Designing an antibody against the pilin ComGD

The binding site on ComGD, a competence type IV pilus minor pilin from Staphylococcus aureus, mixes charged side chains with aromatic and aliphatic ones across its strands and loops. An antibody covering such a surface has to bury the greasy patches while compensating the charges that it takes away from water.

Target sequence: MSIFLLLTMTSKGLSNLRVIDDEANIISFITELNYIKSQAIANQGYINVRFYENSDTIKVIENNKIRFLKLKVGKIINVAKVDIIAFDKKGNINKFGSITIDNNNSIYRIIFHIEKGRIRYEKL

Starting antibody Fv: VH: EVQLVESGGGLVQPGGSLRLSCAASGFNFDYEEMHWVRKAPGKGLEWVARIDVFPRFTRYADSVKGRFTISADTSKNTAYLQMNSLRAEDTAVYYCSRGENTPFEPLNYWGQGTLVTVSS VL: DIQMTQSPSSLSASVGDRVTITCRASQDLFLFFAWYQEKPGKAPKLLIYSSSNLQSGVPSRFSGSRSGTDFTLTISSLQPEDFATYYCQQYYYVKYTFGQGTKVEIK

Co-folded model of the target and the binder:
């Protein structure tokens, strides 16, 4: 096996892995939020989620109990005008809004829709 | 029961500084949000500032941004409002108030207020 | 940012009257809207939260309603202790906003 081909495959493989890791962290975070939505439906109650600028820590509030969710990589850099959302017992989100995450290599915007608690993201 | 007690108000000249305190009891201060709201003579209520104690988060009304600083000391269960570069229009009764960590109850606990007078 | 336009700025009424105060938001607030009562020398008191929910300890003669961006506080039968200034307030956004107030005076 030629040293040139090995070096090329290794360099390209590392670049692809870094891109996959960046987006996978955002998808993992959205998966955690969708799990909270499922908990609100299952428990037939509201679950509140509060976001904080310059923080990797998210506050989750259910029935006056507080727990924390932590970003694995990066931090929230902007909550725009809306810093708290709630999932209701039907899985809707109570507000339209967005947050911006600096994922160390890329910047993502997470967008919250009211109907069905739909959460999407976009790379900025 | 929730209690909020403001202190530190008084007479100060324009351009001066003053620090207000809000001593809190009857709830877990460490995870709450605290607000300052003021009422100027002949005017309505005006929201001034907010702090979430943990995770730390602050926001200010445009009228005070850059001049006022909200802070909290969890060892004393006390929120503060440091007011610098005071102007005559900052004359008001200042209330501290507790917000809920839910979207259903905005400001349901209030202190008695402390008067700040900015006059030469 | 968001504007809260409250009307009327003042009104005169008699005990027993039905009183209606309106607040218009410049943007959709959904249910993140509250009403407060303020009396001279006393702290504001929360009356209505989430647009129409009565706070614990508030008399049932107070009610709130929403139609789009228009919010209404109603006192069904005014009592002597209800002569005060009333404020609407939004808490949808990180920066809270109050209306300018409505003073309810004895006729």
């Amino acid at each position: 096996m030629s040293i040139f081909l090995l070096l090329t495959m290794t360099s390209k493989g590392l670049s692809n892995l870094r891109v996959i890791d960046d987006e996978a962290n955002i998808i993992s975070f959205i998966t955690e939020l969708n799990y909270i939505k499922s908990q609100a439906i299952a428990n037939q109650g509201y679950i509140n989620v509060r976001f904080y600028e310059n923080s990797d820590t998210i506050k989750v509030i259910e029935n006056n109990k507080i727990r924390f969710l932590k970003l694995k990589v990066g931090k929230i850099i902007n909550v725009a005008k809306v810093d708290i959302i709630a999932f209701d017992k039907k899985g809707n989100i109570n507000k339209f809004g967005s947050i911006t995450i600096d994922n160390n290599n890329s910047i993502y915007r997470i967008i919250f829709h009211i109907e069905k608690g739909r959460i999407r993201y976009e790379k900025l | 029961e929730v209690q909020l007690v403001e202190s530190g108000g008084g007479l100060v000249q324009p351009g001066g500084s003053l620090r207000l305190s809000c001593a809190a009891s009857g709830f877990n201060f460490d995870y709450e949000e605290m607000h300052w709201v003021r009422k100027a003579p002949g005017k309505g209520l005006e929201w001034v500032a907010r702090i979430d104690v943990f995770p730390r988060f602050t926001r200010y009304a445009d009228s005070v941004k850059g001049r006022f600083t909200i802070s909290a000391d969890t060892s004393k269960n006390t929120a503060y409002l440091q007011m610098n570069s005071l102007r005559a229009e900052d004359t008001a009764v200042y209330y501290c108030s507790r917000g809920e960590n839910t979207p259903f109850e905005p400001l349901n606990y209030w202190g008695q207020g402390t008067l700040v007078t900015v006059s030469s | 940012d968001i504007q809260m336009t409250q009307s009327p700025s003042s009104l005169s009424a008699s005990v027993g009257d039905r009183v209606t105060i309106t607040c218009r938001a410049s943007q959709d607030l959904f249910l993140f809207f509250a009403w407060y009562q303020e009396k001279p020398g006393k702290a504001p008191k929360l009356l209505i939260y989430s647009s129409s929910n009565l706070q614990s300890g508030v008399p049932s003669r107070f009610s709130g309603s929403r139609s789009g961006t228009d919010f209404t506080l109603t006192i069904s039968s005014l009592q002597p202790e209800d002569f005060a200034t009333y404020y609407c307030q939004q808490y949808y956004y990180v920066k809270y906003t109050f209306g300018q107030g409505t003073k309810v005076e004895i006729k």

All structures and binding outcomes here were computed, not measured. Numbering is sequential along each chain, and antibody residues are labelled heavy or light. Each variant was built on the best design so far, called the parent sequence, and compared with it.

Variant 1. Heavy R50S + light Y92F gave a large predicted loss. Heavy Arg50 had formed a salt bridge with target Asp83, despite lying near the like-charged target Arg50. Light Tyr92 had packed against target Val82 and Lys95 and hydrogen-bonded to the backbone of target Phe96. Losing the bridge or the hydroxyl may have mattered, but the variant could not be placed reliably.

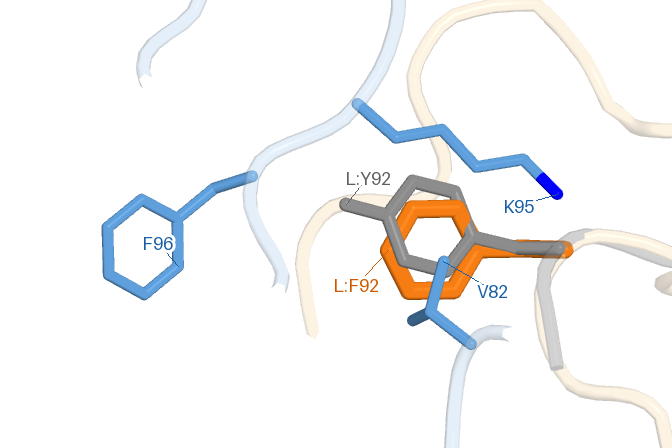
Light Y92F overlaid on the parent pose, with the old side chain gray, the new one orange, and target Val82, Lys95 and Phe96 blue. Each close-up shows one of several predicted models, with close polar atoms joined by dashes; the text counts only contacts that most of the models share.

Variant 2. With heavy D52E + heavy F54E + heavy R59T + light Y93R, the modelled interaction got weaker. Heavy Asp52 had paired with target Arg50, heavy Arg59 with target Glu53, and both replaced rings had provided packing. No dependable structure emerged to distinguish disturbed charge pairing from lost nonpolar contact.

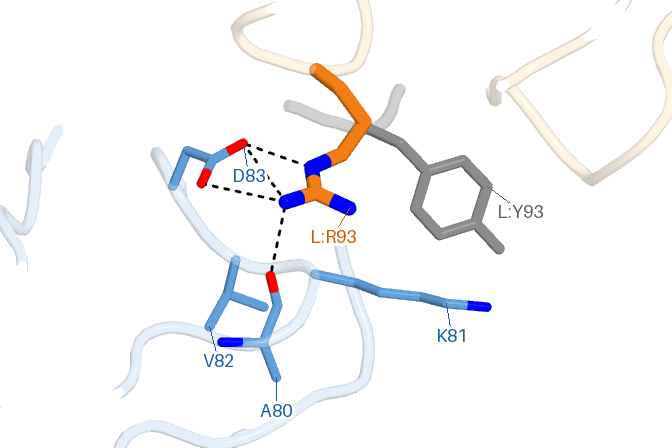
Light Y93R with target Lys81, Val82 and Asp83.

Variant 3. Heavy D52L + light Y91D + light Y92N + light V94R weakened the modelled interaction greatly. Leucine could reproduce neither heavy Asp52's salt bridge nor its hydrogen bond to target Tyr52. That was a plausible cost, although light CDR3 also changed considerably and the new contacts were uncertain.

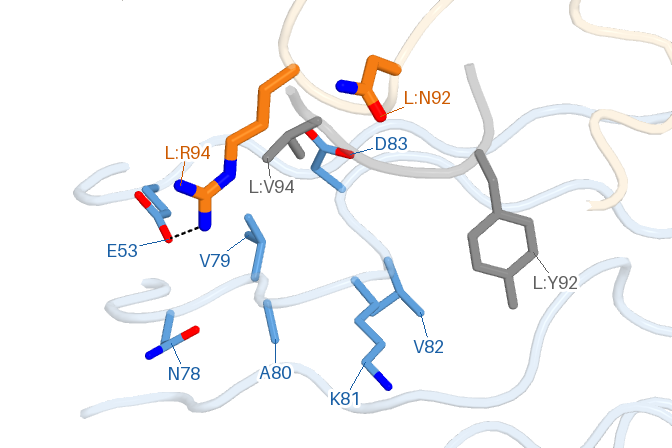
Light V94R + light Y92N with target residues including Glu53, Lys81, Val82 and Asp83.

Variant 4. For heavy F54L + heavy F57R, the predicted loss was large. These phenylalanines had rested on target Phe68 and Tyr52, respectively. Removing both rings probably deprived heavy CDR2 of useful packing, though there was no trustworthy complex to confirm it.

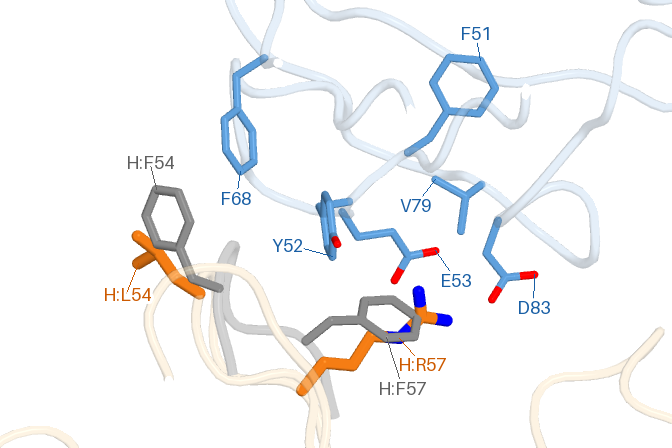
Heavy F57R + heavy F54L with target residues including Tyr52, Glu53 and Phe68.

Variant 5. Heavy Y31A + heavy D52E + heavy F57L + light F30Y produced a much weaker modelled interaction, with no settled binding position. Heavy Tyr31 had covered target Ile66 and Phe68, a patch that alanine's methyl group could hardly span. Glutamate kept the charge at heavy 52 but lengthened its reach, possibly spoiling the fit.

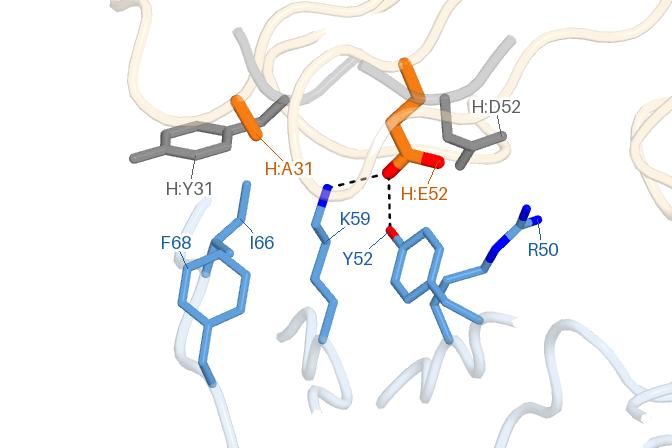
Heavy D52E + heavy Y31A with target Arg50, Tyr52, Lys59, Ile66 and Phe68.

Variant 6. Heavy Y31F + light Y92W led to a large predicted loss. Both positions stayed aromatic, but a hydroxyl disappeared near target Ile66 and Phe68, and a bulkier ring replaced the tyrosine beside target Val82 and Lys95. The model was too uncertain to explain so steep a cost.

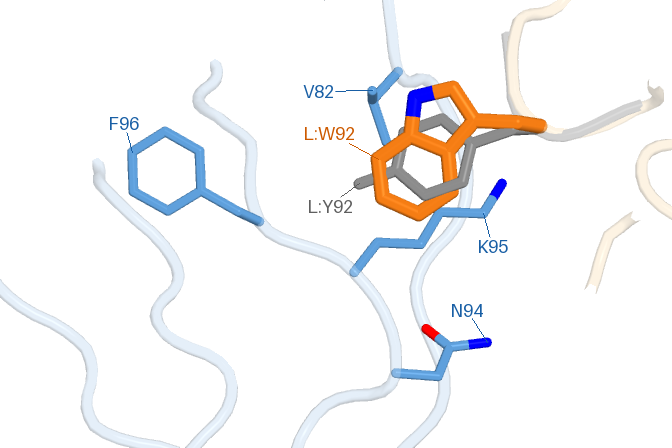
Light Y92W overlaid on the parent pose, with target Val82, Asn94, Lys95 and Phe96.

Variant 7. After heavy R59Y + light Y93G, the modelled interaction became far weaker. The substitutions removed the charge paired with target Glu53 and the ring lying against target Lys81 and Val82. Glycine may also have loosened the light loop, but the resulting geometry was unresolved.

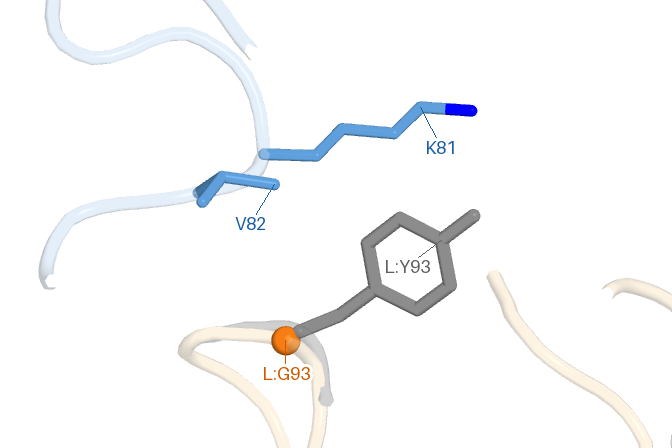
Light Y93G overlaid on the parent pose, with target Lys81 and Val82.

Variant 8. Heavy F54Y + heavy T102L brought a large predicted loss. Heavy Phe54 had packed against target Phe68, whereas heavy Thr102 had only grazed target Asn48. A larger, greasier leucine might have suited that polar neighbor poorly, but without a reliable structure neither substitution could be singled out.

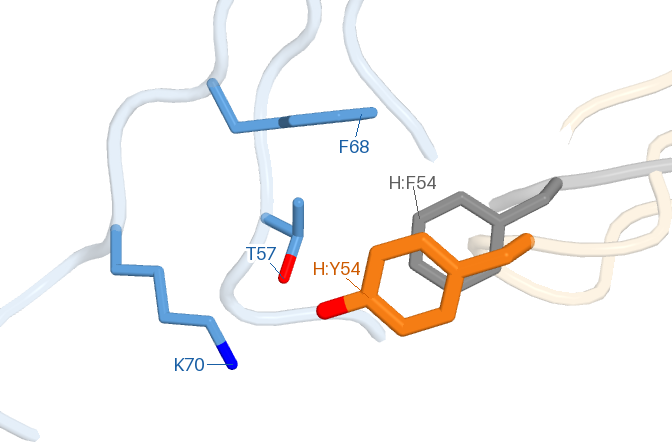
Heavy F54Y with target Thr57, Phe68 and Lys70.

Variant 9. Heavy D52M + heavy P55F + light F30W + light Y93W sharply weakened the modelled interaction. Every replacement added bulk, including where heavy Pro55 had nestled against target Tyr52 and Thr57, and methionine removed the charge facing target Arg50. Crowding and lost pairing were both plausible, with the binding position left unclear.

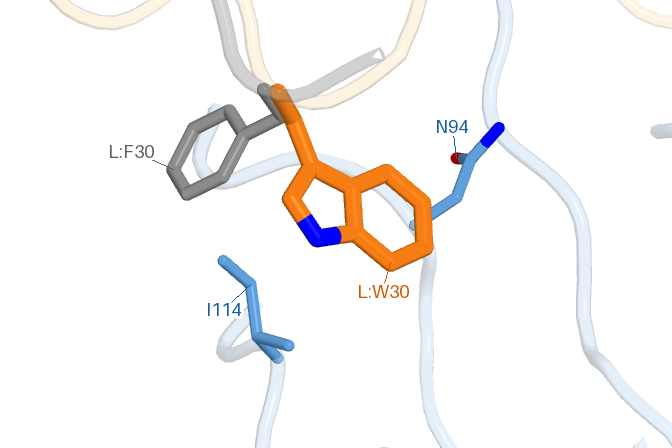
Light F30W overlaid on the parent pose, with target Asn94 and Ile114.

Variant 10. Heavy E33D + heavy N101D came out as a predicted loss. The first shortened the acid paired with target Arg50, and the second put a charge where asparagine had touched target Ile61. Stripping water from a carboxylate beside a hydrocarbon is costly, which may have contributed, though the new contacts could not be established.

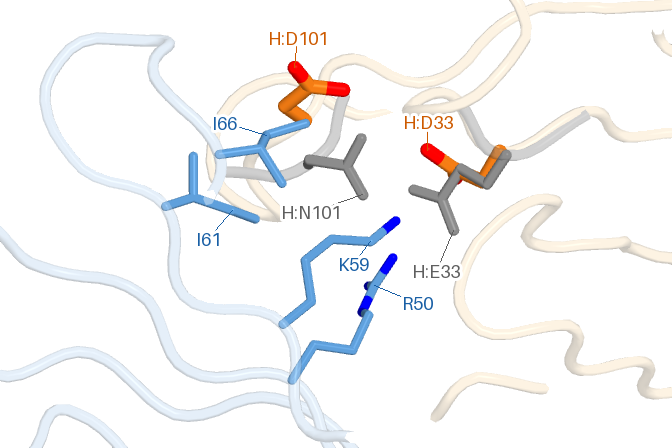
Heavy N101D + heavy E33D overlaid on the parent pose, with target Arg50, Lys59, Ile61 and Ile66.

Variant 11. With heavy F54L + heavy P55Y, the modelled interaction was much weaker and had no dependable geometry. The ring against target Phe68 was gone, as was the proline against target Tyr52 and Thr57. Proline restricts the backbone, so replacing it may have reshaped the loop. The starting design remained the parent sequence.

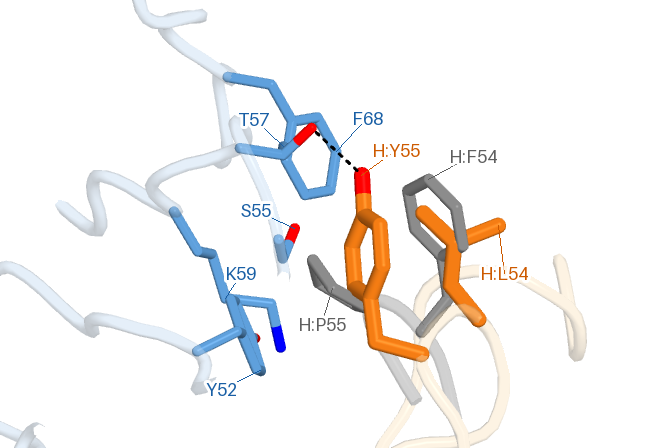
Heavy P55Y + heavy F54L with target residues including Tyr52, Thr57 and Phe68.

Variant 12. Heavy F54Y + light F32Y gave a predicted gain and became the parent sequence. Heavy Tyr54 kept the packing against target Phe68 and added Thr57, while the backbone hydrogen bond to target Lys59 disappeared. Light 32 exchanged packing on target Asn94 and Lys95 for glancing contacts around target Asn48, Ile84 and Asn94. Elsewhere, heavy Asn101 reached target Ile66 and light Phe30 left target Ile114. Since heavy F54Y had also appeared in variant 8, the accompanying substitution evidently mattered.

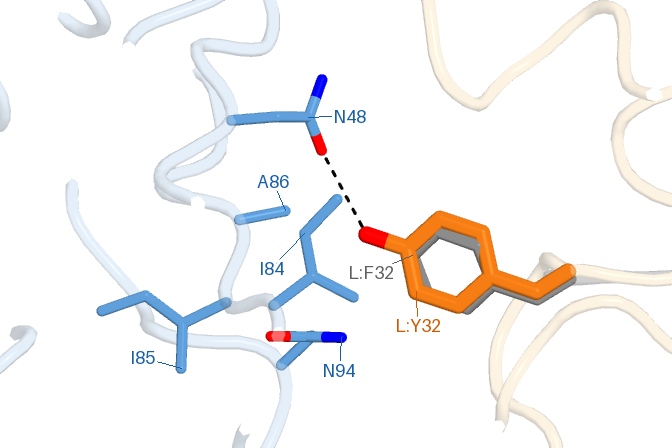
Light F32Y with target Asn48, Ile84, Ile85, Ala86 and Asn94, the earlier antibody overlaid on the variant's pose.

Variant 13. Heavy D52R + light L31P caused a large predicted loss. Reversing the charge at heavy 52 probably turned attraction to target Arg50 into repulsion. Light Leu31 had merely brushed target Tyr46, but proline could have distorted its loop. The complex was too poorly defined to check either idea.

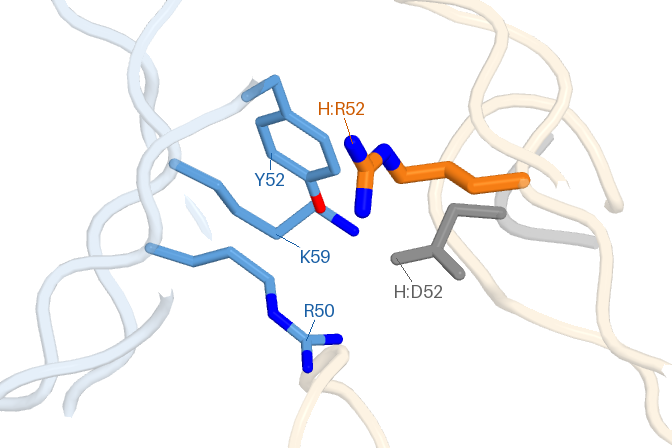
Heavy D52R overlaid on the parent pose, with target Arg50, Tyr52 and Lys59.

Variant 14. Heavy Y54F + heavy T102D + light Y32A + light V94T made the modelled interaction far weaker. Heavy Phe54 held target Phe68 but lost Thr57, and light Ala32 made no lasting contact. Heavy 102 traded packing on target Asn64 for a hydrogen bond to Asn48, while light 94 still touched target Asp83. Losing the tyrosines may have outweighed the new bond.

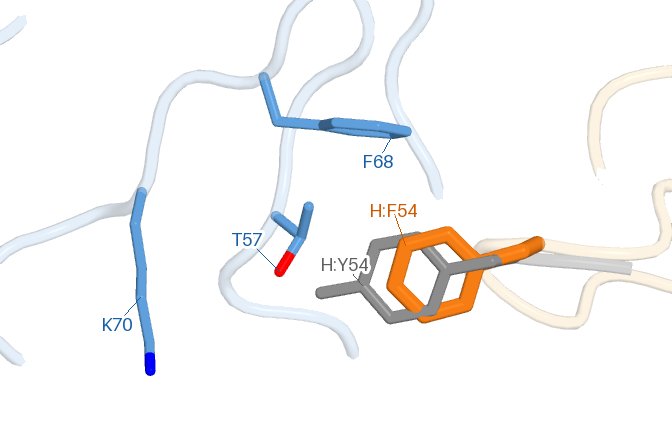
Heavy Y54F with target Thr57, Phe68 and Lys70.

Variant 15. With heavy E33S + light V94Y, the modelled interaction got stronger, and both substitutions were carried forward. Heavy 33 gave up its salt bridge to target Arg50 and had no steady partner, while light 94 went from packing against target Asp83 to a backbone hydrogen bond with it. Heavy Asp52 gained a salt bridge to target Lys59, and heavy Pro103 a backbone hydrogen bond to target Asn48. The benefit may have come from this wider resettling.

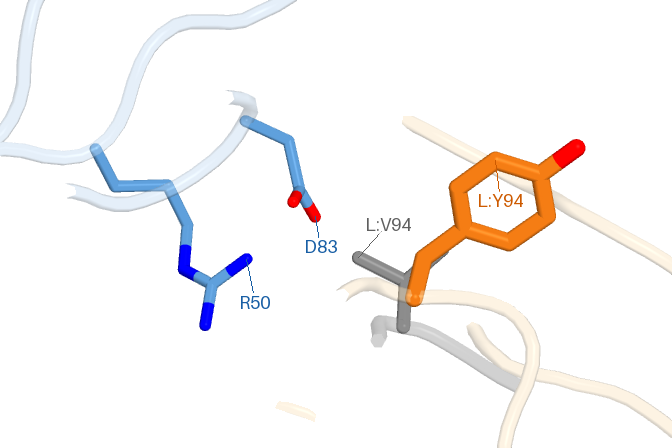
Light V94Y with target Arg50 and Asp83.

Variant 16. Heavy Y54K + light F30Y + light Y92S + light Y93N yielded a predicted gain and was kept. Heavy Lys54 still packed against target Phe68, presumably through its hydrocarbon stem, and light 30 stayed on target Tyr46 and Asn94. The smaller light 92 and 93 released target Lys95 and Lys81 and only skimmed Asp83 and Ile84. Heavy Glu100 replaced heavy Glu105 in pairing with target Arg50, and heavy Tyr31 regained target Ile66. Hydrogen bonds from heavy Pro103 to target Asn48 and from light Gln27 to target Lys81 vanished. No single substitution could be credited.

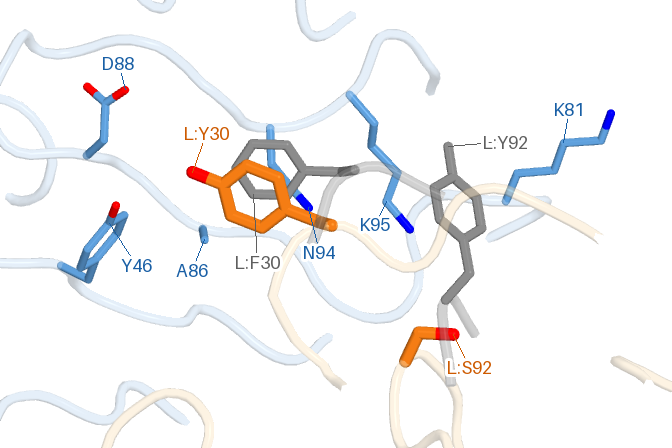
Light F30Y + light Y92S with target residues including Tyr46, Lys81, Asn94 and Lys95.

Variant 16 was the best design overall, a large predicted gain over the start with a confidently modelled interface. It carried heavy E33S + heavy F54K + light F30Y + light F32Y + light Y92S + light Y93N + light V94Y.

Final sequence: VH: EVQLVESGGGLVQPGGSLRLSCAASGFNFDYESMHWVRKAPGKGLEWVARIDVKPRFTRYADSVKGRFTISADTSKNTAYLQMNSLRAEDTAVYYCSRGENTPFEPLNYWGQGTLVTVSS VL: DIQMTQSPSSLSASVGDRVTITCRASQDLYLYFAWYQEKPGKAPKLLIYSSSNLQSGVPSRFSGSRSGTDFTLTISSLQPEDFATYYCQQYSNYKYTFGQGTKVEIK

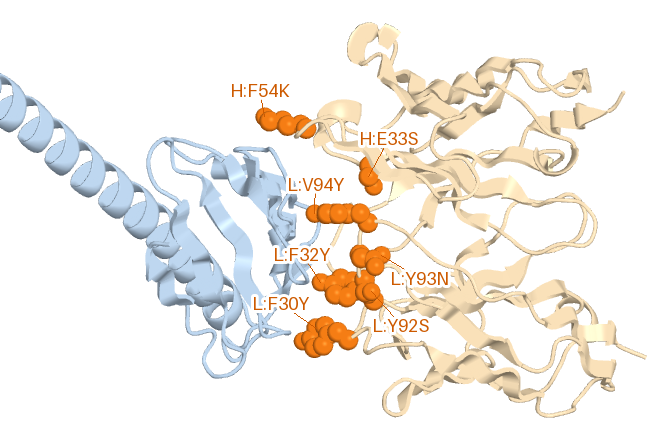
The final complex, with the target pale blue, the antibody pale orange, and side chains that differ from the start as orange spheres.

On the heavy chain, the predictions favored nonpolar packing flanked by acids. Heavy Tyr31 covered target Ile66 and Phe68, heavy Pro55 and Phe57 met target Tyr52, and heavy Pro103 and Phe104 met target Tyr46. Heavy Asp52 and Glu100 paired with target Lys59 and Arg50, respectively. Heavy 54 could reach target Phe68 with either a ring or lysine.

On the light chain, they favored tyrosines at 30, 32 and 94, alongside small polar residues at 92 and 93. Light Tyr30 lay on target Tyr46 and Asn94, light Tyr32 hydrogen-bonded to target Asn48, and light Tyr94 packed among target Arg50, Tyr52, Asp83 and Ile84 while bonding to the target backbone.

The predictions disfavored variants that replaced heavy Asp52, put an aromatic residue at heavy 55, or altered heavy Tyr31 or Phe57. Because substitutions always came in groups, these preferences are best read as applying to combinations.